User: Here is the target, a histidine triad (HIT) protein from Mycoplasmatota: MTIFEQIINREIPAYIIYEDDLVISFLDISQVTKGHTLVVTKKVYKDIFEIPEETLKHLIAVTKHISEAINKALKPEGINLLNNNGETAGQEVMHYHMHIIPRYQKNDVIFKFTNNIDSTKKEEYEKRANVIRAAL

And here is the starting design, an 83-residue minibinder: GEEEKSLDYITLMGWLRFLKSKNGLEELVKMYPDEEEALKRVEKLFDDAEEEFKKNKEEIKEVKKEALKALKEYFKELKKEKQ

The two are predicted to dock like this:
């Protein structure tokens, strides 16, 4: 049973913001920033590949609605929406969830990125675009 | 060392540590007023977390011990306040 399933079943405490038949939303207890919030599917879907399209559409709409409430109530300077799929991408709870991370200054969250523009040739861009398109 | 912690790790460990905090214990006892049931539920949570997050098993076991101890102490304090 995932930690989110235990929250859904009311087996452990949480600060719930929103709930319907498809999703539940509550504060992330870590509060990496003030108002850090999760939007989670009620049924366990592992990742973006397992979640049904209609459930995903609904989850995104709820995410928007809650982000608007956060904007109004907490007045952040910006908001990150983060959904990690796969262990390498930082997913460790195998239960589809969206992080809403309100931002108040540039350094309250730090992302680390590599820029490969200088080592990526034109032919590589064309090939990558083509193989992705072919797999649609 | 200062390994990069994933956001999910922070979320998970945050919940586990919340359960030994004053606020978490207060919420737990509201949900499970009976000490035996509360201890059983916390133990189940940590056992499930150990199974789900095998890389962090040692850390989770340590937090588990601390959480169970804190919950027992919290119930003891509640019993004193009723007297």
């Amino acid at each position: 049973m995932t930690i989110f399933e235990q929250i859904i079943n009311r087996e452990i405490p949480a600060y719930i913001i929103y709930e319907d038949d498809l999703v539940i939303s509550f504060l992330d207890i870590s509060q990496v920033t003030k108002g850090h919030t999760l939007v989670v599917t009620k049924k366990v879907y592992k990742d973006i590949f397992e979640i049904p399209e209609e459930t995903l559409k609904h989850l995104i709409a709820v995410t928007k609605h809650i982000s608007e409430a956060i904007n109004k109530a907490l007045k952040p300077e910006g908001i990150n929406l983060l959904n990690n799929n796969g262990e390498t991408a930082g997913q460790e709870v195998m239960h589809y969830h969206m992080h809403i991370i309100p931002r108040y200054q540039k350094n309250d969250v730090i992302f680390k990125f590599t820029n490969n523009i200088d080592s990526t040739k034109k032919e590589e861009y064309e090939k990558r675009a083509n193989v992705i398109r072919a797999a649609l | 060392g200062e390994e990069e912690k994933s956001l999910d790790y922070i979320t998970l460990m945050g919940w586990l540590r919340f359960l030994k905090s004053k606020n978490g214990l207060e919420e737990l006892v509201k949900m499970y007023p009976d000490e035996e049931e509360a201890l059983k539920r916390v133990e189940k949570l940590f056992d499930d977390a150990e199974e789900e997050f095998k890389k962090n098993k040692e850390e989770i076991k340590e937090v588990k011990k601390e959480a169970l101890k804190a919950l027992k102490e919290y119930f003891k304090e509640l019993k004193k306040e009723k007297q």

Where do they meet?

Advisor: The binder's first helix runs from the target's His97 and His99 to a hydrophobic patch around Ile3, Ile7 and Ile29. Its second helix covers the target loop from Arg10 to Pro13, while its third helix and the following loop reach target Gln6 and Glu92. All structures and binding changes discussed here are computed by a model, not measured.

User: What does Asn56Tyr do in the binder?

Advisor: It scores above the start and becomes the current lead. In the loop after the third helix, Asn56 only grazes target Glu92. Tyrosine rests against that glutamate and hydrogen-bonds to it, so its longer reach may explain the gain.

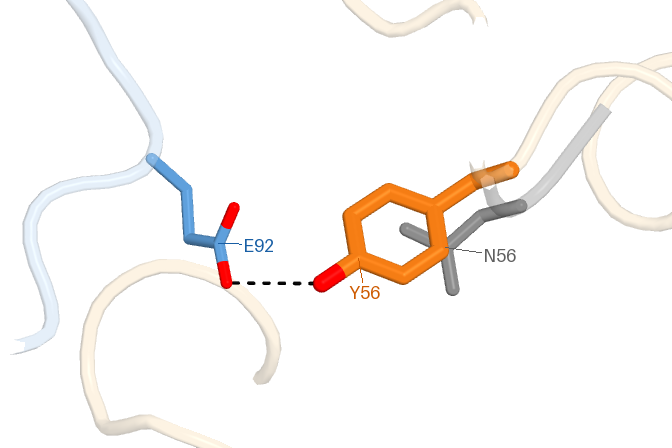
Asn56Tyr beside target Glu92, with the old side chain gray, the new one orange and the target blue. These views use one predicted model apiece and draw its polar contacts as dashes; a bond that most other predictions lack is treated as absent in the text.

User: What about Trp15Phe with Leu16Met?

Advisor: Computed binding is about the same, so the lead stays. On the first helix, phenylalanine keeps tryptophan's contacts with target Ile3, Ile7, Phe26 and Ile29, trading Pro13 and Ala14 for Leu38. Met16 reaches target Ile3, where leucine has no lasting partner. The patch seems to accept either hydrophobic arrangement.

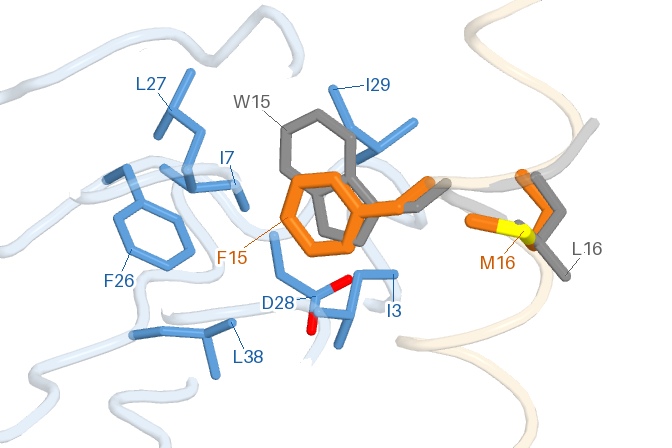
Trp15Phe and Leu16Met near target Ile3, Ile7, Phe26, Ile29 and Leu38.

User: And Phe53His?

Advisor: This is a predicted gain, and it joins Tyr56 in the lead. The loop phenylalanine lies against target Glu92 and Val93. Histidine keeps the Val93 contact and hydrogen-bonds to the Glu92 backbone. A ring with a polar edge probably suits that spot, although binder Ser6 and Asp8 each give up a nearby hydrogen bond.

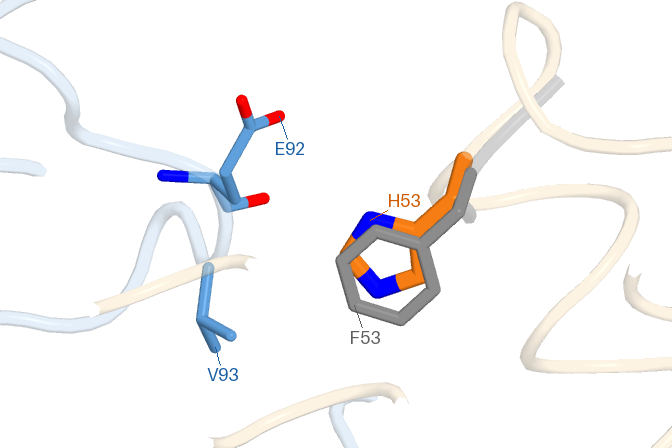
Phe53His with target Glu92 and Val93.

User: How does Trp15Ile fare?

Advisor: It scores level with the current lead and is not kept. Tryptophan spreads from target Ile3 and Ile7 across to Phe26 and Ile29, whereas isoleucine meets just Ile3 and Phe4. The large ring's broad coverage appears dispensable.

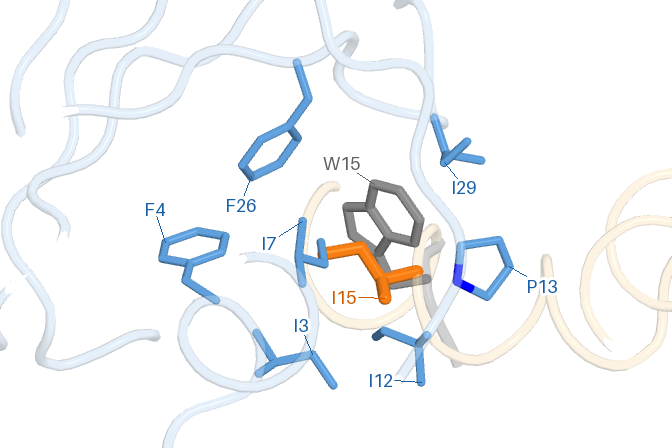
Trp15Ile among target Ile3, Phe4, Ile7, Phe26 and Ile29.

User: What happens with Gly14Ile and Phe18Val?

Advisor: Computed binding goes down sharply, and the lead holds. In the lead's first helix, Gly14 sits just within reach of target Ile29, and Phe18 covers Pro13 and Ile29. The edited binder cannot be placed reliably, so its contacts are unknown. Crowding at position 14 and lost aromatic coverage at 18 are both possible causes.

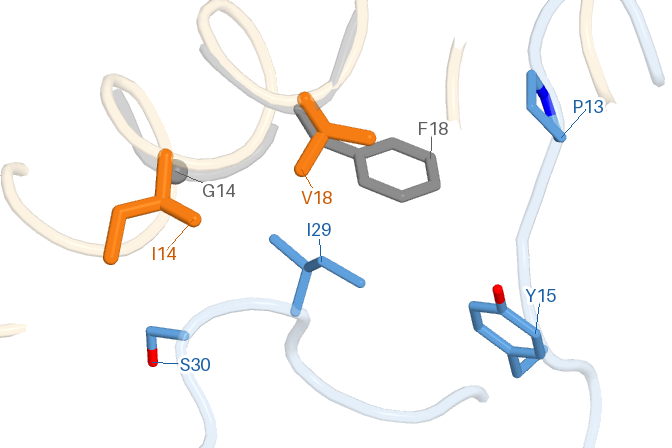
Gly14Ile and Phe18Val near target Pro13, Tyr15, Ile29 and Ser30.

User: And Gly14Trp with Leu16Met?

Advisor: This design scores far below the current lead. Tryptophan reaches target Ser30, while position 16 still lacks a stable partner. The contacts alone do not explain the drop. Since Met16 is tolerated alongside Phe15, bulk replacing glycine is the likelier cause, perhaps by disturbing how the helix sits.

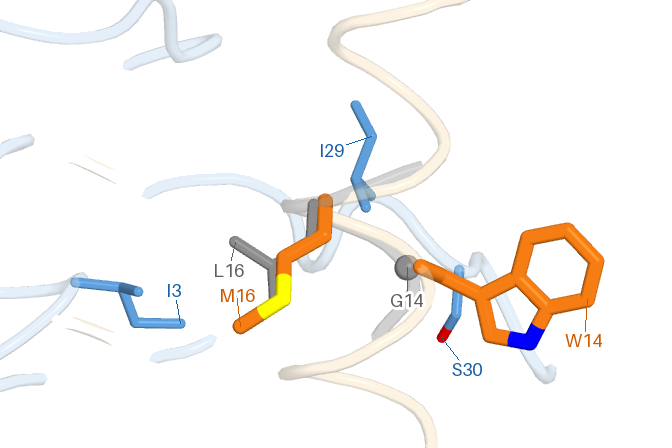
Gly14Trp and Leu16Met with target Ile3, Ile29 and Ser30.

User: What do Glu27Lys and Met31Gln do?

Advisor: Together they are expected to reduce affinity, so neither is kept. On the second helix, Lys27 retains the contact with target Pro13 and adds Tyr15. Met31 lies along the target loop from Arg10 to Pro13, but glutamine only hydrogen-bonds to the Arg10 backbone. Binder Phe18 and Leu19 also lose Pro13, suggesting that this loop needs nonpolar cover.

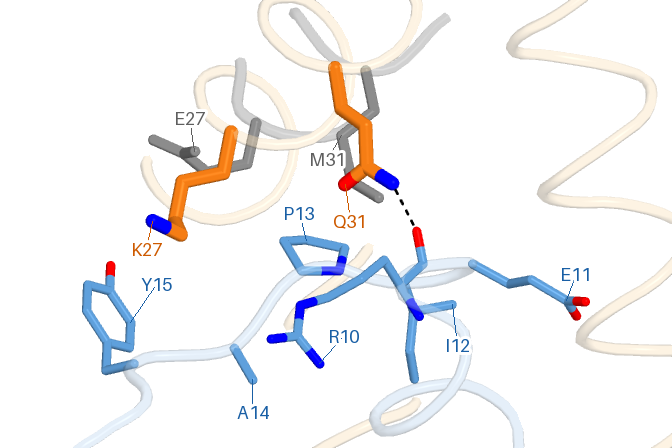
Glu27Lys and Met31Gln along the target stretch from Arg10 to Tyr15.

User: How about Ser6Gln with Leu16Tyr?

Advisor: The pair is computed to be unfavorable and is dropped. Just before the first helix, Gln6 touches target Gly90 as serine does. Tyr16 gains a contact with target Ile3 and a hydrogen bond to the target's Gln6. These additions leave the loss unexplained, and neither edit can be singled out.

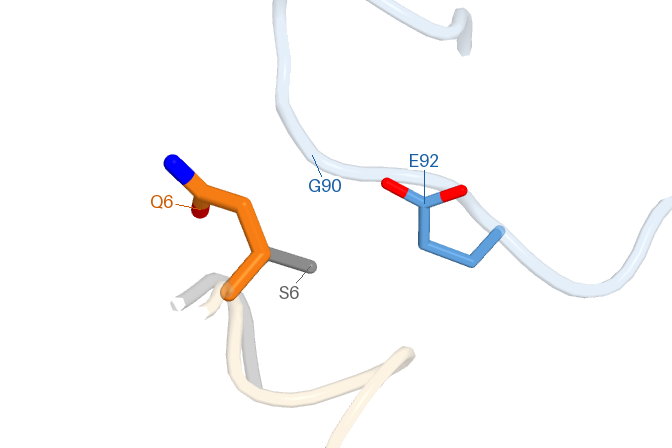
Ser6Gln beside target Gly90 and Glu92.

User: What does Asp8Asn do?

Advisor: It brings a large predicted loss, so Asp8 stays. This first-helix aspartate hydrogen-bonds to target Asn84, His97, His99 and the Glu92 backbone. Asparagine keeps all but the Asn84 bond and has nearly the same shape, yet carries no charge. The likely lesson is that the histidine cluster prefers a negatively charged carboxylate, which accepts hydrogen bonds through both oxygens.

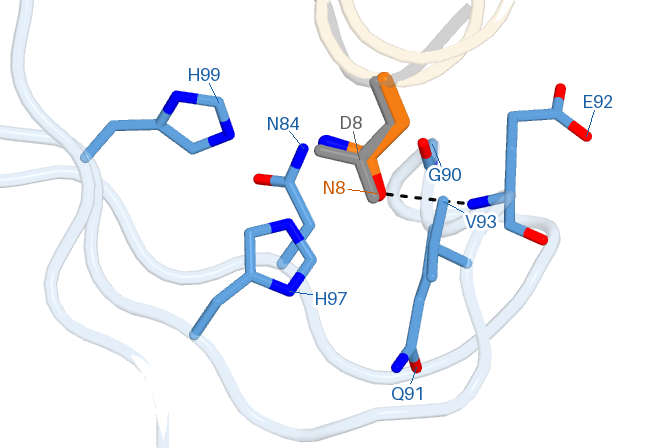
Asp8Asn among target Asn84, Glu92, His97 and His99.

User: And Trp15Ile combined with Leu45Val?

Advisor: Computed binding goes up, and both edits join His53 and Tyr56 in the current lead. Ile15 covers a tighter patch than tryptophan, at target Ile3, Phe4 and Ile7. On the third helix, Val45 keeps target Ile12 and releases Gln6. Binder Leu19 now reaches Ile12 too, and binder Arg41 meets target Glu11. Because Trp15Ile alone is neutral, the smaller valine probably helps the helices settle, by itself or together with Ile15.

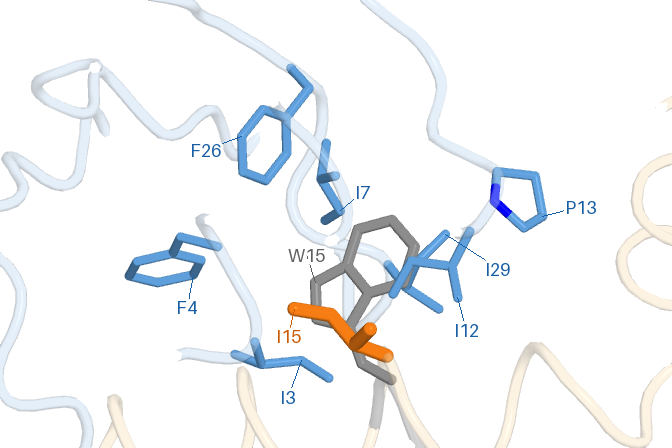
Trp15Ile with target Ile3, Phe4, Ile7 and Ile12.

User: What about Glu52Val?

Advisor: The prediction hardly moves, and the lead keeps Glu52. This third-helix glutamate only brushes target Met1 and Thr2, and valine only brushes Met1, so the position looks peripheral.

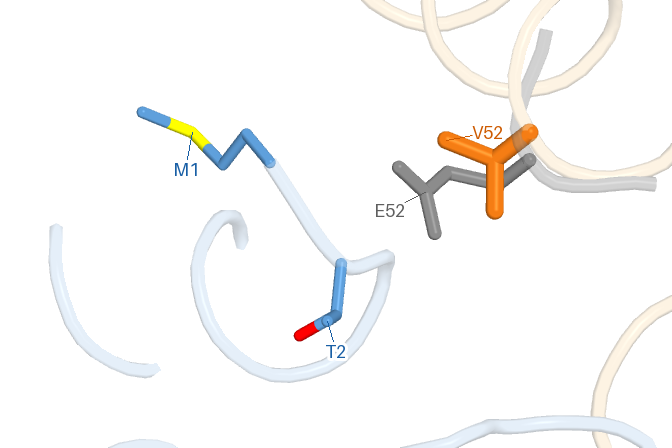
Glu52Val near target Met1 and Thr2.

User: How does Tyr56Asn compare?

Advisor: It scores about even with the current lead, which retains tyrosine. Asparagine loses the ring's contact with target Glu92 but now hydrogen-bonds to it, unlike in the starting design. Tyrosine's advantage therefore seems to depend on the surrounding residues.

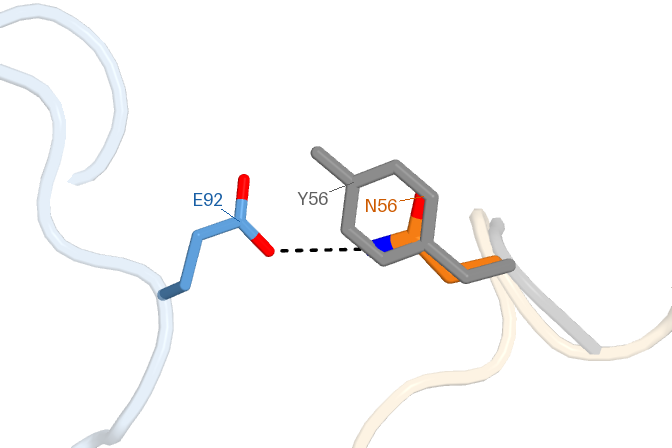
Tyr56Asn beside target Glu92.

User: What happens with Leu16Val and Val45His?

Advisor: The design scores below the current lead. Position 16 loses its faint contact with target Ile3. His45 keeps target Ile12 and adds a hydrogen bond to Gln6, but binder Ile15 loses target Ile7, and binder Leu19 loses Ile12. A larger residue at 45 may loosen neighboring packing, though the edits are not separated.

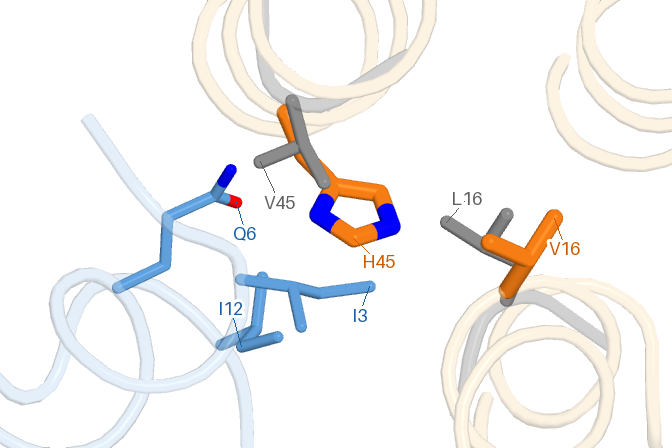
Leu16Val and Val45His with target Ile3, Gln6 and Ile12.

User: And Ile15Phe?

Advisor: Predicted affinity is essentially unchanged, so Ile15 remains. Phenylalanine keeps target Ile3 and Ile7 and exchanges Phe4 for Phe26, Ile29 and Leu38. This fits a patch that accepts aliphatic and aromatic side chains alike.

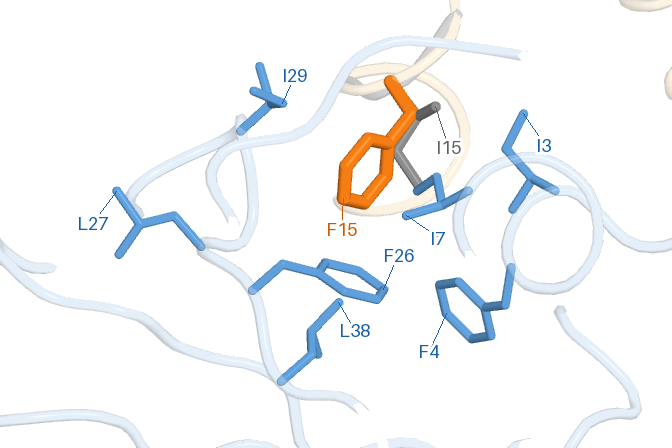
Ile15Phe among target Ile3, Phe4, Ile7, Phe26, Ile29 and Leu38.

User: What do Leu7Ile and Asp8Pro do?

Advisor: They are computed to be strongly unfavorable and are discarded. Leu7 nestles against target Val32, His36 and His99, which isoleucine here only skims. Pro8 stays beside target Gly90 and Glu92 but loses the hydrogen bonds to His97, His99 and the Glu92 backbone. Proline has neither a carboxylate nor a backbone NH, so it plausibly removes the polar anchor and may reshape the start of the helix.

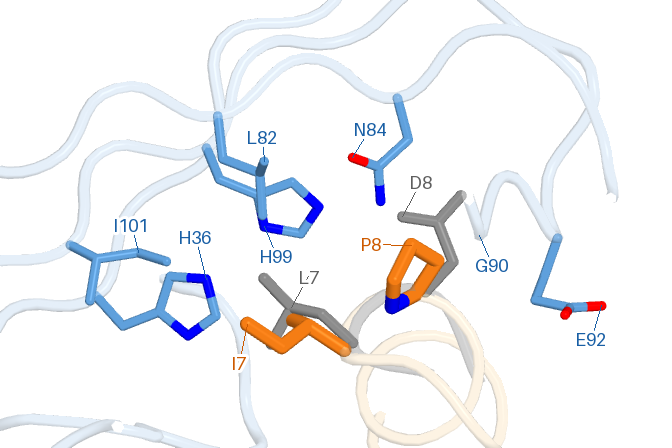
Leu7Ile and Asp8Pro near target His36, Asn84, Glu92 and His99.

User: How about His53Asn?

Advisor: Computed binding holds steady, and the lead is unchanged. Asparagine gives up the hydrogen bond to the target's Glu92 backbone and the contact with Val93, so that bond alone cannot explain histidine's earlier gain. This position may simply prefer a smaller, more polar residue to phenylalanine.

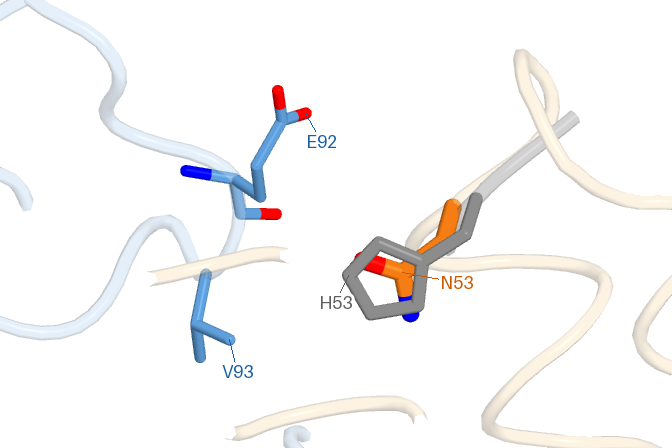
His53Asn with target Glu92 and Val93.

User: And Leu7Ile with Arg41Thr?

Advisor: This design scores on a par with the current lead and is not adopted. Isoleucine keeps leucine's contacts with target Val32, His36 and His99 and adds Ile101. On the third helix, threonine loses arginine's salt bridge to target Glu11. Unless their effects cancel, both edits are tolerated, which points to proline as the main problem in the Leu7Ile and Asp8Pro design.

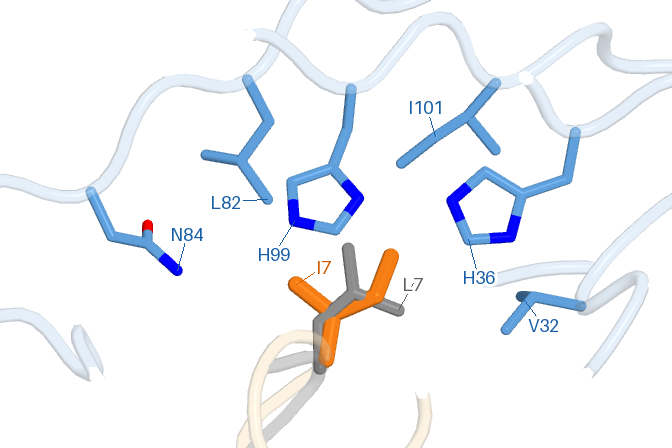
Leu7Ile among target Val32, His36, His99 and Ile101.

User: What about Leu16Ile with Phe18Ala?

Advisor: The result is a predicted loss, so the lead stands. Either residue at 16 makes only glancing contact with target Ile3. Phe18 spans target Pro13, Tyr15 and Ile29, while alanine reaches only Ile29. Uncovering that surface is the more plausible cause.

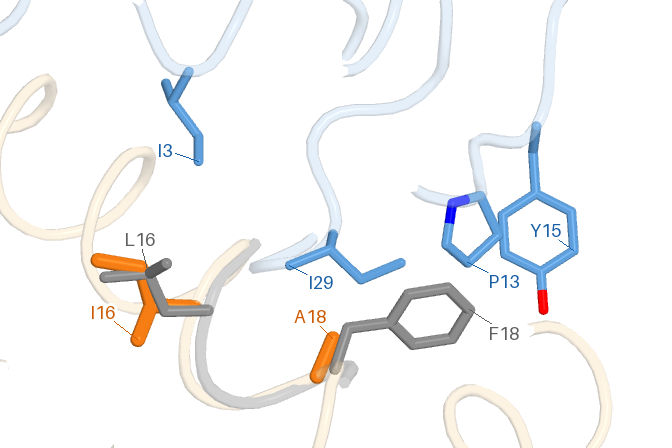
Leu16Ile and Phe18Ala with target Ile3, Pro13, Tyr15 and Ile29.

User: What does Val45Tyr do?

Advisor: It is expected to reduce affinity, and valine stays. Tyrosine extends beyond target Ile12 to Ile3 and Gln6, yet binder Ile15 loses target Ile7, as it does with His45. Bulk here seems to cost more in neighboring fit than it adds in direct contact.

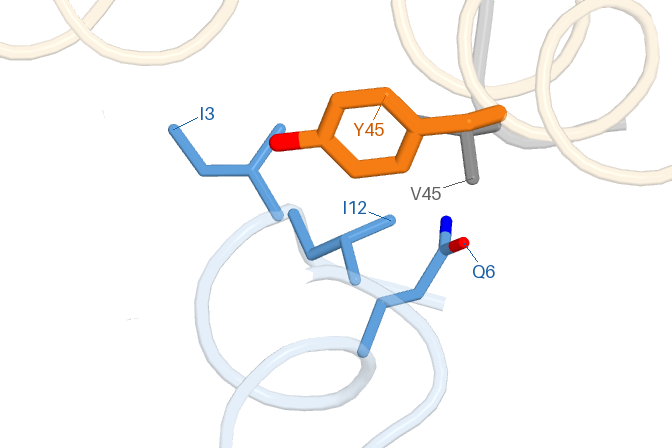
Val45Tyr beside target Ile3, Gln6 and Ile12.

User: Which design ranks highest overall?

Advisor: The one carrying Trp15Ile, Leu45Val, Phe53His and Asn56Tyr. It scores far above the start, and its interface is predicted with confidence.

Its sequence is: GEEEKSLDYITLMGILRFLKSKNGLEELVKMYPDEEEALKRVEKVFDDAEEEHKKYKEEIKEVKKEALKALKEYFKELKKEKQ

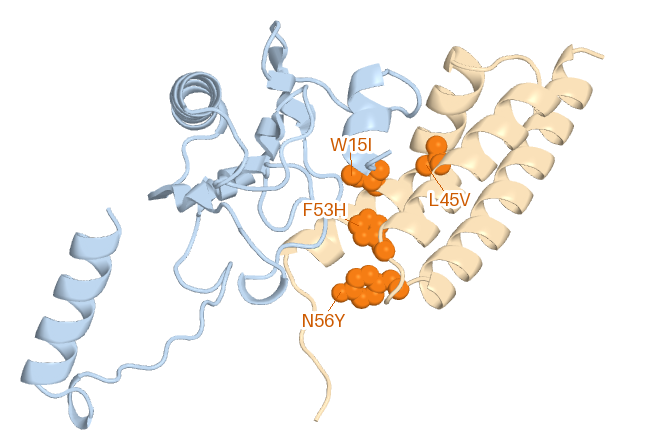
The whole final complex, with the target pale blue, the binder pale orange and side chains that differ from the start as orange spheres.

User: So what does this target want from a binder?

Advisor: Most clearly, the predictions favor aspartate at binder position 8, facing target His97 and His99. They also favor hydrophobic coverage, with Phe18 and Met31 around target Pro13, although that evidence comes from paired edits. Position 7 accepts leucine or isoleucine, and position 15 accepts isoleucine, phenylalanine or tryptophan.

Small residues are preferred at two places: valine at 45, against target Ile12, and probably glycine at 14. Near target Glu92, the predictions favor histidine or asparagine at 53 and a side chain that can donate a hydrogen bond at 56.

They argue against replacing Asp8, adding bulk at 14 or 45, and stripping nonpolar cover from the target's Pro13 loop. Extra contacts do not by themselves raise computed binding, especially when neighboring residues lose theirs.